# Side-chain replacements in an antibody Fv against TerB

The target is the tellurite resistance protein TerB from Rhodobacterales.

Target sequence: MNMAARKQGGAAVGQLSDQPRLEACIVLYFRMWCDGPDSQEAVWNDLSMGLGQAHGRATLKTLEQLFAICTEHRRRPLMRHAVGCSCLGADEACFANFVATATEGDREDALLIATLLVRADIAPLITSLASDLGLALKTMLMRGQPMPRAQAPAHATLH

Starting Fv, with VH and VL each numbered sequentially: VH: QVQLVQSGAEVKKPGASVKVSCKASGMAIWFSDYNWVRQAPRQGLEWMGMIDAVDGKTRYAQKFKDRVTMTRDTSTSTVYMELSSLRSEDTAVYYCARSNEFEGIGMLNYWGQGTLVTVSS VL: DIVMTQTPLSLSVTPGQPASISCRSSESLLNSNGYTLLYWYLHKPGQPPQLLIYLASLRASGVPDRFSGSGSGTDFTLKISRVEAEDVGVYYCMQSLNGRRTFGGGTKVEIK

Folding the sequences together gives this model.
């Protein structure tokens, strides 16, 4: 069997629980953001709780723009696992490492990773967005915010 | 999947006011800046101002600052532009447009369908 | 307010031929974060304006590669390498320095 199909960005490369907390947080928020409106509201609730209203709103703007650009300008679709999946996909690992590197590491290294994700002319912009998002998420985690969890569907209860 | 849906066309008399609404299609894009741009017949595009949906702060073009008021309603994900003391030259299509303003980058990347406002006796 | 001057006022182009539109700003559009705050829009009748180029040279998502933007400081150019029928409309440059916007006067592009 040719491993090209298995080298898809969705291939499991580890367990989410084994990742550094910032990287796990990034993957979980990316999954939740892409999942739909209920999960997007859960992301907002976490940001507002962990950062307060003003900083949380600003961080949500940054998060939306980074994820939209990385979804629209990718060299190929970013493959993600379901919100509740314990596995870490290869594409998710690369994206989380990118954001963590932009936050804590060398900007030049983050720029190189960005060129694997998007066209080179967009790489500086997404690196700046990733640094901003990662710093906000790191702040939340240092304040003791729990790891992200998808909300149970509230709309499934009454109506 | 970003949509901005504006209120319908309006016909007004000189001296009246008009209030145009712009509803964002959900929370995913709501925490942004919302700009109003108009185009009068046979004229170019003209920026009127913007409102930050996060804190409600406004910035108006000098030409309009005495007549325009922009507001938002977070509970309905809707921004409003009100233009008072209308004149015939205010006849135009009025657009709302979203910007993110990250590090000063102010591109208008999502637009409403436009609202025709006609001012005539 | 920053004045944006576009030339030419109109352009009549044979299909498949190149087109070039110039935009000049009354002051530099480079901001303190190192971004050049210049954008290009296409406005077709009956549609809202469409973002083509941002930050002077970056193509927006879904915009064909026959569109390219260049320039720095105060002088900017939009080029269409081969004009097609769907490119007809009015092109505008815009600046966003200091949280304010001004548009150029527009350049109407027509097919001969």
């Amino acid at each position: 069997m040719n491993m090209a199909a298995r080298k898809q960005g969705g291939a499991a490369v580890g367990q989410l629980s084994d990742q550094p907390r910032l990287e796990a947080c990034i993957v979980l928020y990316f999954r939740m953001w892409c999942d739909g409106p209920d999960s997007q509201e859960a992301v907002w609730n976490d940001l507002s709780m962990g950062l307060g209203q003003a900083h949380g709103r600003a961080t949500l703007k940054t998060l939306e723009q980074l994820f939209a650009i990385c979804t629209e300008h990718r060299r190929r679709p970013l493959m993600r696992h379901a919100v509740g999946c314990s596995c870490l996909g290869a594409d998710e690992a690369c994206f989380a490492n990118f954001v963590a590197t932009a936050t804590e590491g060398d900007r030049e290294d983050a720029l190189l990773i960005a060129t694997l994700l998007v066209r080179a002319d967009i790489a500086p912009l997404i690196t700046s967005l990733a640094s901003d998002l990662g710093l906000a998420l790191k702040t939340m985690l240092m304040r003791g915010q729990p790891m992200p969890r998808a909300q149970a569907p509230a709309h499934a209860t009454l109506h | 999947q970003v949509q901005l849906v504006q209120s319908g066309a309006e016909v007004k008399k000189p001296g009246a006011s008009v209030k145009v609404s712009c509803k964002a299609s959900g929370m995913a894009i709501w925490f942004s800046d919302y700009n109003w741009v108009r185009q009068a017949p046979r004229q170019g595009l003209e920026w009127m101002g913007m409102i930050d949906a996060v804190d409600g702060k406004t910035r108006y073009a000098q030409k309009f600052k005495d007549r325009v008021t922009m507001t938002r309603d977070t509970s309905t994900s809707t921004v409003y532009m009100e233009l008072s003391s209308l004149r015939s030259e205010d006849t135009a299509v009025y657009y709302c447009a979203r910007s993110n303003e990250f590090e000063g980058i102010g591109m208008l990347n999502y637009w409403g369908q436009g609202t025709l406002v006609t001012v005539s006796s | 307010d920053i004045v944006m001057t576009q030339t030419p006022l109109s352009l009549s182009v044979t299909p498949g031929q190149p087109a070039s539109i110039s935009c000049r700003s009354s002051e530099s559009l480079l901001n303190s974060n190192g971004y050049t705050l210049l954008y290009w829009y296409l406005h077709k009748p009956g549609q809202p304006p469409q973002l083509l180029i941002y930050l002077a040279s970056l193509r927006a998502s879904g915009v064909p590669d026959r569109f390219s933007g260049s320039g720095s400081g105060t002088d900017f150019t939009l080029k269409i390498s081969r004009v097609e029928a769907e490119d007809v409309g009015v092109y505008y440059c815009m600046q966003s320095l200091n949280g304010r916007r001004t548009f150029g006067g527009g350049t109407k592009v027509e097919i001969k």

All structures and effects on binding described here are computed predictions rather than measurements.

## 1. VH N100T/F102Y/E103D

In the starting CDR-H3, N100 lies against target K61 and Q65 and hydrogen-bonds to the K61 backbone. VH F102 contacts target L125, S128, L129 and D132, while VH E103 grazes S128. The three replacements together are predicted to improve binding, and this variant becomes the parent.

VH T100 hydrogen-bonds to target E64, and VH Y102 to target D132 and the S128 backbone. These bonds may outweigh the repulsion between VH D103 and target D132, although no single replacement can be credited.

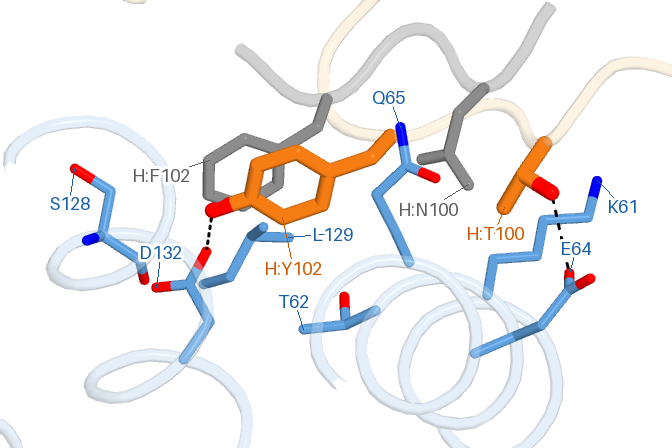
VH N100T/F102Y near target K61, E64, S128 and D132, with old side chains in gray, new ones in orange and target residues in blue. In every panel, a dashed line is a polar contact in that particular model; the text goes by what most predictions agree on, which may be fewer bonds.

## 2. VH T100S/Y102L

The parent's T100 contacts target K61, E64 and Q65, and its Y102 rests against target T62 and L129 while bonding to S128 and D132. For T100S/Y102L, the predicted outcome is a large loss of affinity, so the parent is kept.

No reliable binding pose emerges. Serine lacks threonine's methyl group and leucine lacks tyrosine's ring and hydroxyl, so either could be responsible.

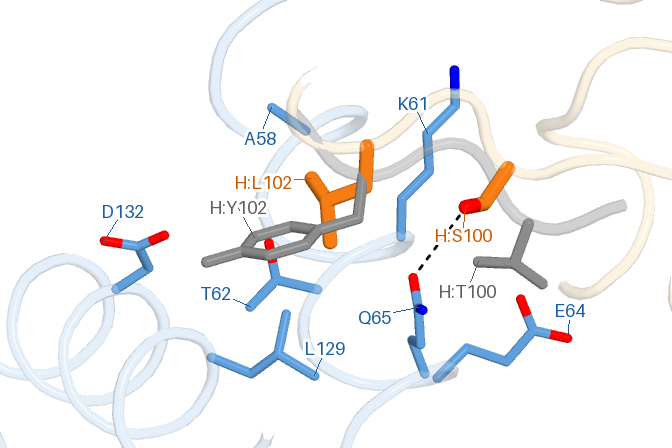
VH T100S/Y102L with target K61, T62, E64, L129 and D132.

## 3. VH I29S/Y102L

I29 in CDR-H1 contacts target W33 and E64, while VH Y102 reaches from target T62 to D132. Set against the parent, the predicted affinity of this variant comes out far behind.

The complex cannot be modelled with confidence. Suspicion falls on Y102L, shared with variant 2, but removing a hydrophobic side chain beside target W33 may also be costly.

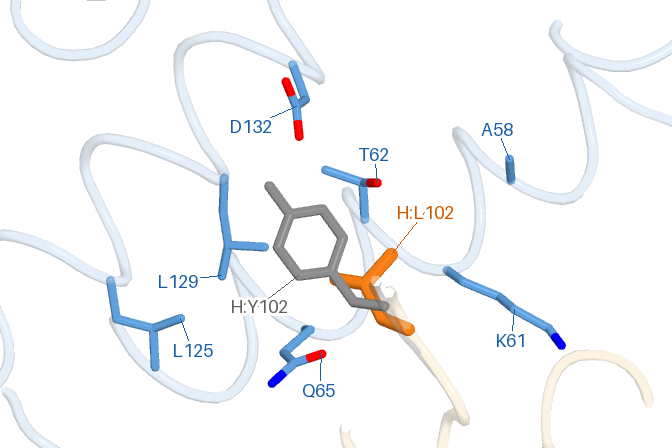
VH Y102L with target T62, L125, L129 and D132.

## 4. VH E101L/Y110K

Within CDR-H3, E101 only brushes target K61, whereas Y110 hydrogen-bonds to target E72. E101L/Y110K is expected to impair binding severely.

The Fv has no dependable placement. Lysine could in principle pair with target E72, but that opportunity apparently does not make up for losing the tyrosine, the glutamate or both.

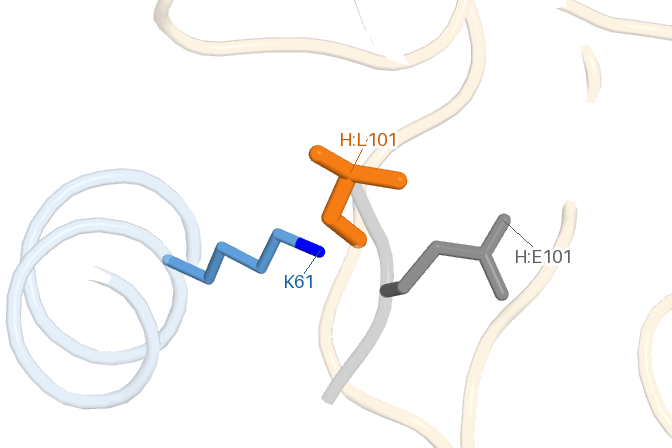
VH E101L with target K61.

## 5. VH V54F

V54 in CDR-H2 sits against target W44 and R57. The predicted outcome of V54F is essentially unchanged affinity, and the parent stays.

Phenylalanine keeps both partners. Nearby, VH F31 gains a backbone hydrogen bond to target R57, while VH D52 loses its salt bridge to target K61. The site seems to have room for a ring, with gains and losses roughly cancelling.

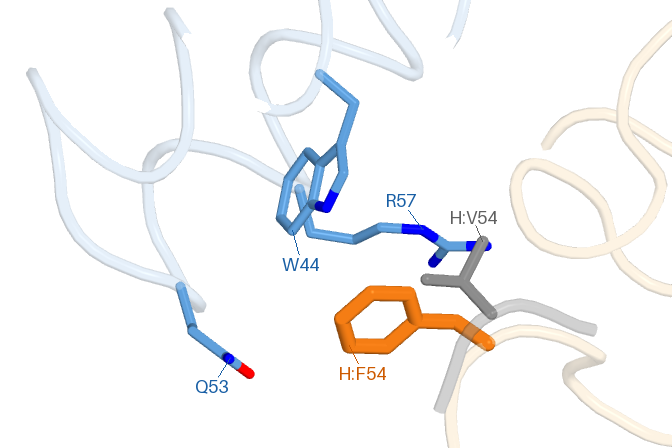
VH V54F with target W44, Q53 and R57.

## 6. VH I105L/M107G

These CDR-H3 residues make only marginal contact, I105 with target L125 and M107 with target Q65. The modelled affinity of I105L/M107G falls far short of the parent's.

The pose is uncertain, and such slight contacts do not explain the loss. Altered branching at 105 or a flexible glycine at 107 might disturb the shape of the loop.

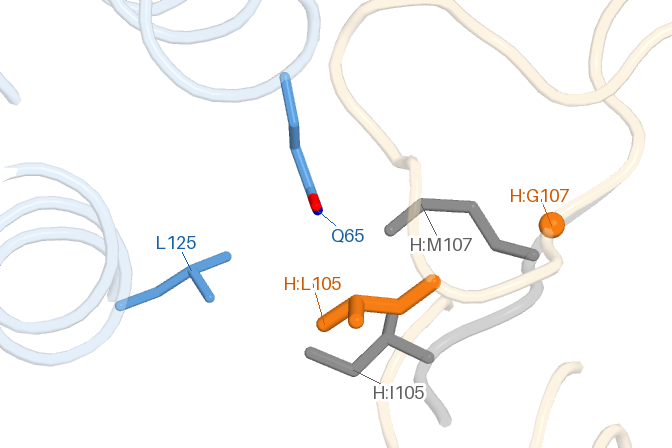
VH I105L/M107G with target Q65 and L125.

## 7. VH Y102L

Here Y102 alone is replaced, the residue that contacts target T62 and L129 and hydrogen-bonds to S128 and D132. Y102L is predicted to weaken binding greatly.

No credible pose is found. This replacement is enough to account for variants 2 and 3, leaving the effects of T100S and I29S unresolved. The site probably favors tyrosine because it combines a broad packing surface with a polar tip.

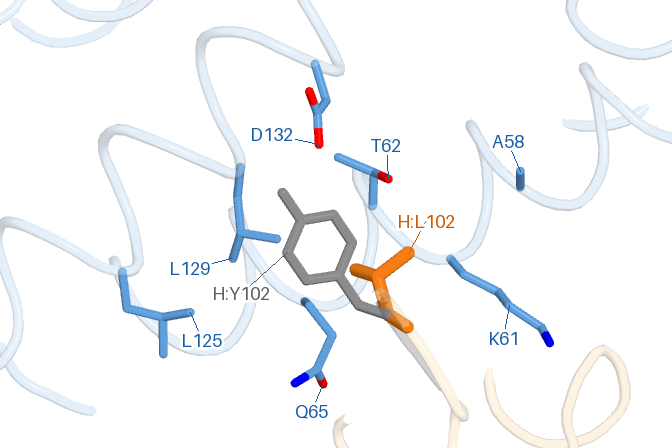
VH Y102L with target K61, T62, L129 and D132.

## 8. VH D33Y/V54F

D33 in CDR-H1 forms a salt bridge with target K61, and VH V54 touches target W44 and R57. The computed outcome for the pair is no appreciable change in affinity, and neither replacement is carried forward.

VH Y33 lies along target K61 and hydrogen-bonds to it, while VH F54 retains the valine's partners. Since V54F alone is neutral, these tyrosine contacts appear to substitute adequately for the charge pair.

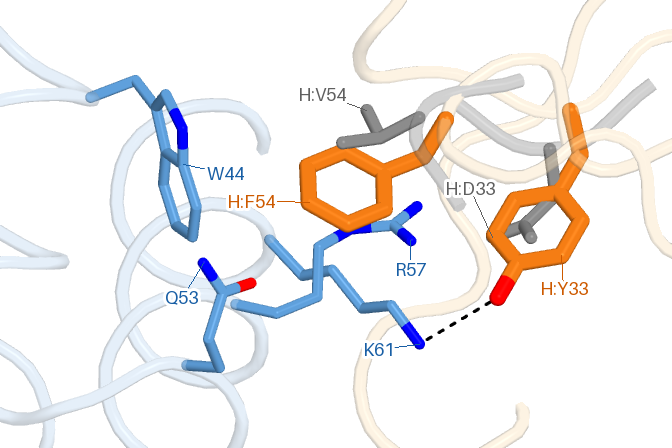
VH D33Y/V54F with target W44, R57 and K61.

## 9. VL R59G

R59 in CDR-L2 makes a backbone hydrogen bond to target R119, with the two positive charges close together. In predicted affinity, R59G comes out about even with the parent, which is retained.

Glycine preserves the backbone bond. The arginine side chain thus seems dispensable, and relieving the repulsion brings no evident net benefit.

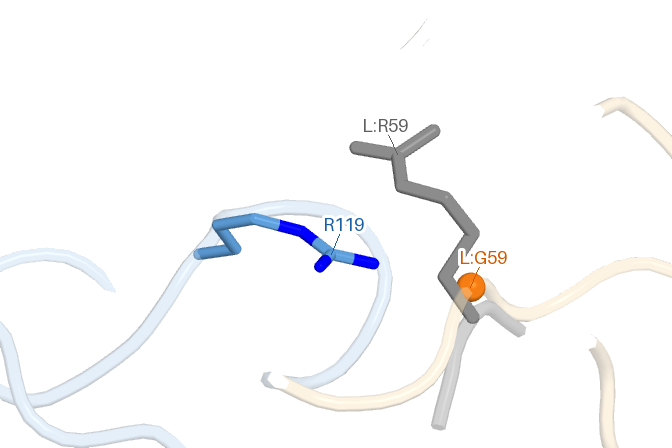
VL R59G with target R119.

## 10. VH T100L/E101N

VH T100 sits among target K61, E64 and Q65 and hydrogen-bonds to E64, while VH E101 scarcely reaches K61. T100L/E101N is expected to reduce binding sharply.

The new contacts cannot be assigned reliably. Leucine would bring a larger, nonpolar side chain into polar surroundings, but the lost charge at VH 101, shared with variant 4, is also a plausible cause.

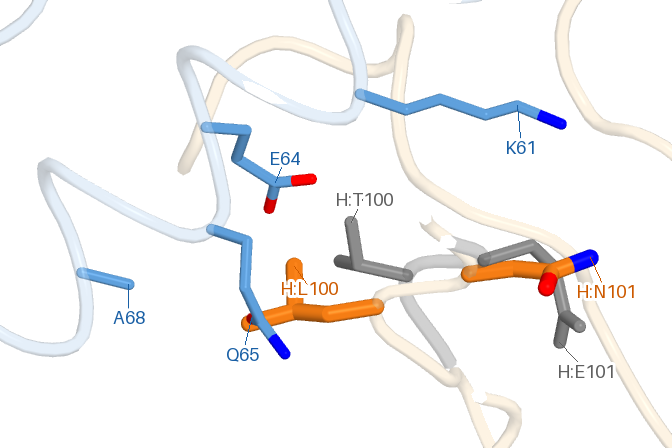
VH T100L/E101N laid onto the parent's pose, with target K61, E64, Q65 and A68.

## 11. VH S32T and VL S61R

VH S32 in CDR-H1 hydrogen-bonds to target E64. VL S61 in CDR-L2 bonds to the backbone of target E72 and makes a backbone hydrogen bond and a close contact with H73. The predicted outcome is a large drop in affinity.

No trustworthy pose results. Both serines may occupy spaces too tight for larger side chains, though their contributions cannot be separated.

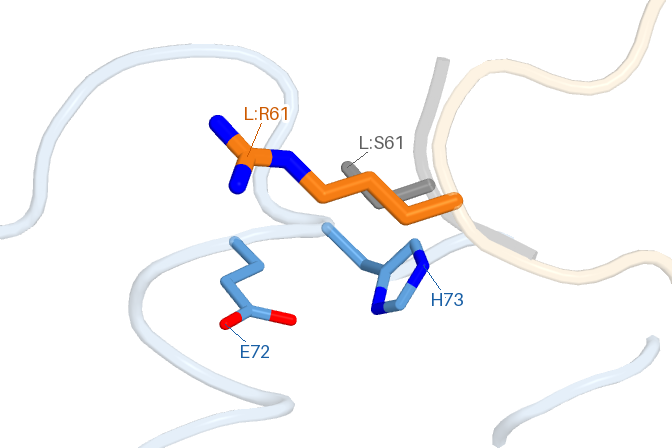
VL S61R with target E72 and H73.

## 12. VH W30K/V54F

W30 in CDR-H1 has no consistent contact with TerB, and VH V54 meets target W44 and R57. The predicted affinity of W30K/V54F comes out ahead, making this variant the new parent.

VH K30 forms a salt bridge with target E41, and VH F54 stays against W44 and R57. VH M27 gains contact with target W33 and E64, while VH D33 and D52 lose their salt bridges to target K61. Because V54F alone is neutral, the lysine's charge pair is the likelier source of the gain, although it may depend on the phenylalanine.

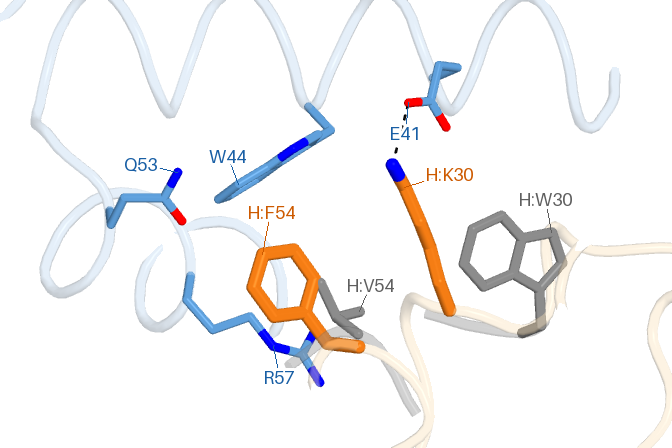
VH W30K/V54F with target E41, W44 and R57.

## 13. VH S99D/Y102L and VL A56V

Neither VH S99 nor VL A56 engages TerB consistently, while VH Y102 contacts target T62 and L129 and bonds to D132. The combination is predicted to impair binding greatly.

VH D99 and VL V56 likewise make no lasting contact. VH L102 fits against target K61, T62 and L129 but cannot hydrogen-bond to D132. Packing alone therefore seems insufficient here, though indirect effects of the other replacements remain possible.

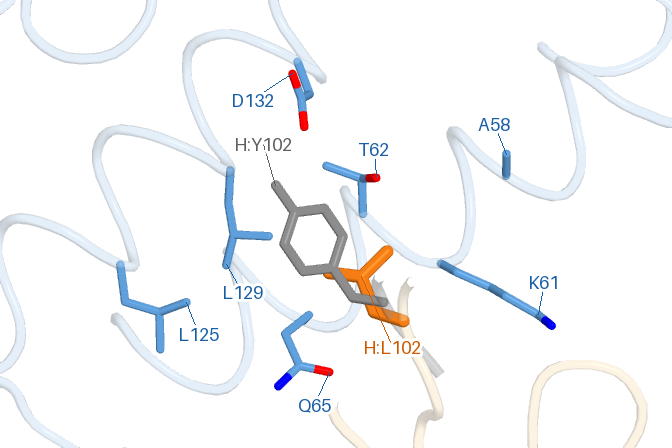
VH Y102L with target K61, T62, L129 and D132.

## 14. VH T100N

This replacement restores the starting residue where T100 touches target K61 and hydrogen-bonds to E64. The predicted outcome is a gain of affinity, and the variant becomes the parent.

VH N100 keeps the bond to target E64 and adds one to the K61 backbone. Its amide can both donate and accept hydrogen bonds, which probably helps it link the two residues. This suggests that the gain in variant 1 comes from F102Y, E103D or both, although the surrounding sequence differs.

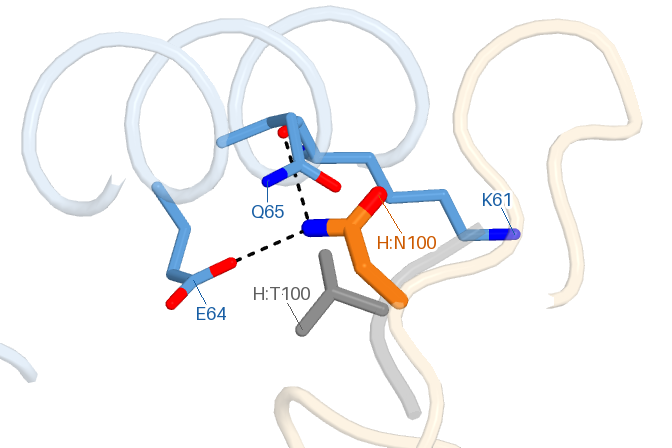
VH T100N with target K61, E64 and Q65.

## 15. VH D52Y/F54M

In CDR-H2, D52 forms a salt bridge with target R57, and F54 lies against target W44 and R57. The computed affinity of D52Y/F54M comes out behind that of the parent.

VH M54 keeps both neighbors, but VH Y52 hardly reaches target R57. Since position 54 accepts both valine and phenylalanine, the lost salt bridge is the more likely cause. A restored bridge from VH D33 to target K61 apparently does not compensate.

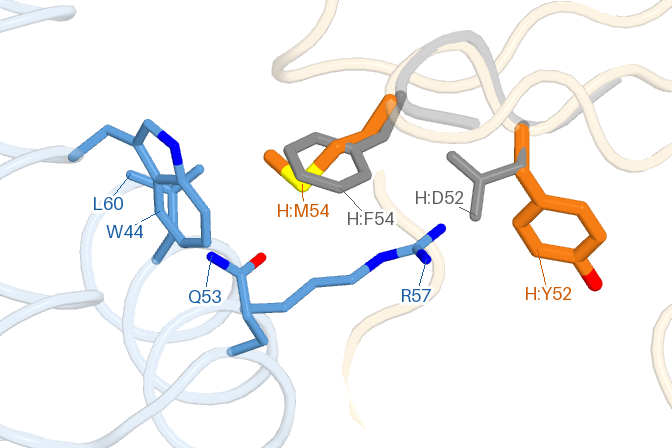
VH D52Y/F54M with target W44, Q53, R57 and L60.

## 16. VH N100S/Y102L

VH N100 bonds to target E64 and the K61 backbone, while VH Y102 contacts target K61, T62 and L129 and bonds to D132. N100S/Y102L is expected to weaken binding, and the parent is kept.

VH S100 bonds to target Q65 instead, and VH L102 settles against target K61, T62 and Q65, giving up L129 and D132. The lost hydrogen bonds probably contribute, but the contacts do not explain why the penalty is milder than in other Y102L variants.

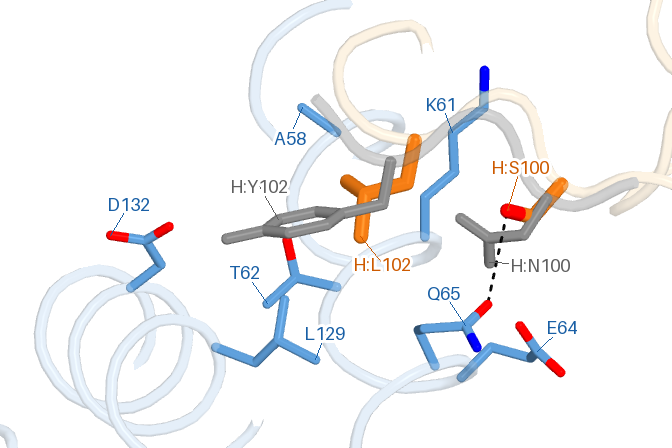
VH N100S/Y102L with target K61, E64, Q65, L129 and D132.

## What the predictions favor against TerB

Variant 14 ranks highest, with predicted binding far better than that of the starting Fv, from which it differs by VH W30K/V54F/F102Y/E103D.

Final sequence: VH: QVQLVQSGAEVKKPGASVKVSCKASGMAIKFSDYNWVRQAPRQGLEWMGMIDAFDGKTRYAQKFKDRVTMTRDTSTSTVYMELSSLRSEDTAVYYCARSNEYDGIGMLNYWGQGTLVTVSS VL: DIVMTQTPLSLSVTPGQPASISCRSSESLLNSNGYTLLYWYLHKPGQPPQLLIYLASLRASGVPDRFSGSGSGTDFTLKISRVEAEDVGVYYCMQSLNGRRTFGGGTKVEIK

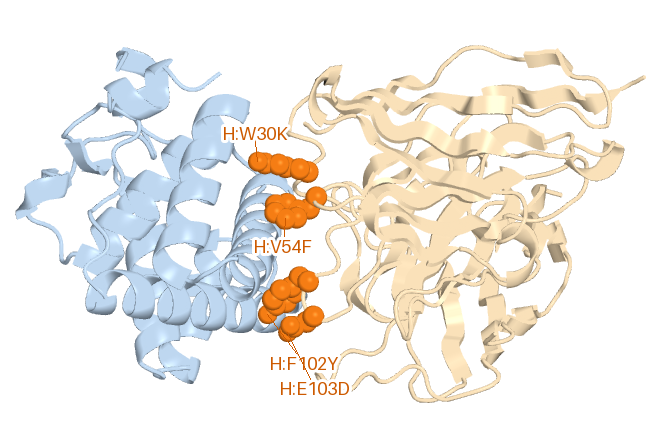
The whole final complex, with TerB in pale blue, the Fv in pale orange and side chains that differ from the start as orange spheres.

On this largely helical surface, the predictions favor side chains that combine packing with well-placed polar groups. The clearest preferences are in CDR-H3: tyrosine over leucine at VH 102, reaching target D132, and asparagine over threonine at VH 100, linking target K61 and E64.

Complementary charges also appear favored, with VH K30 facing target E41 and VH D52 facing target R57. VH R98 pairs with target E64, though its contribution is untested. Hydrophobic contact comes from VH M27, F31 and F54 around target W33 and W44, and from VL Y35, Y54 and L55 on target L125. Of these, only VH 54 is varied, and valine serves about as well there. VH 33 tolerates tyrosine, and VL 59 tolerates glycine.

The predictions argue most directly against leucine at VH 102. With less certainty, because the evidence comes from combined replacements, they disfavor removing the acids at VH 52 and 101, enlarging the serines at VH 32 and VL 61, and disturbing VH I105, M107 or Y110. A CDR-H3 residue that makes little contact with TerB is not necessarily free to change.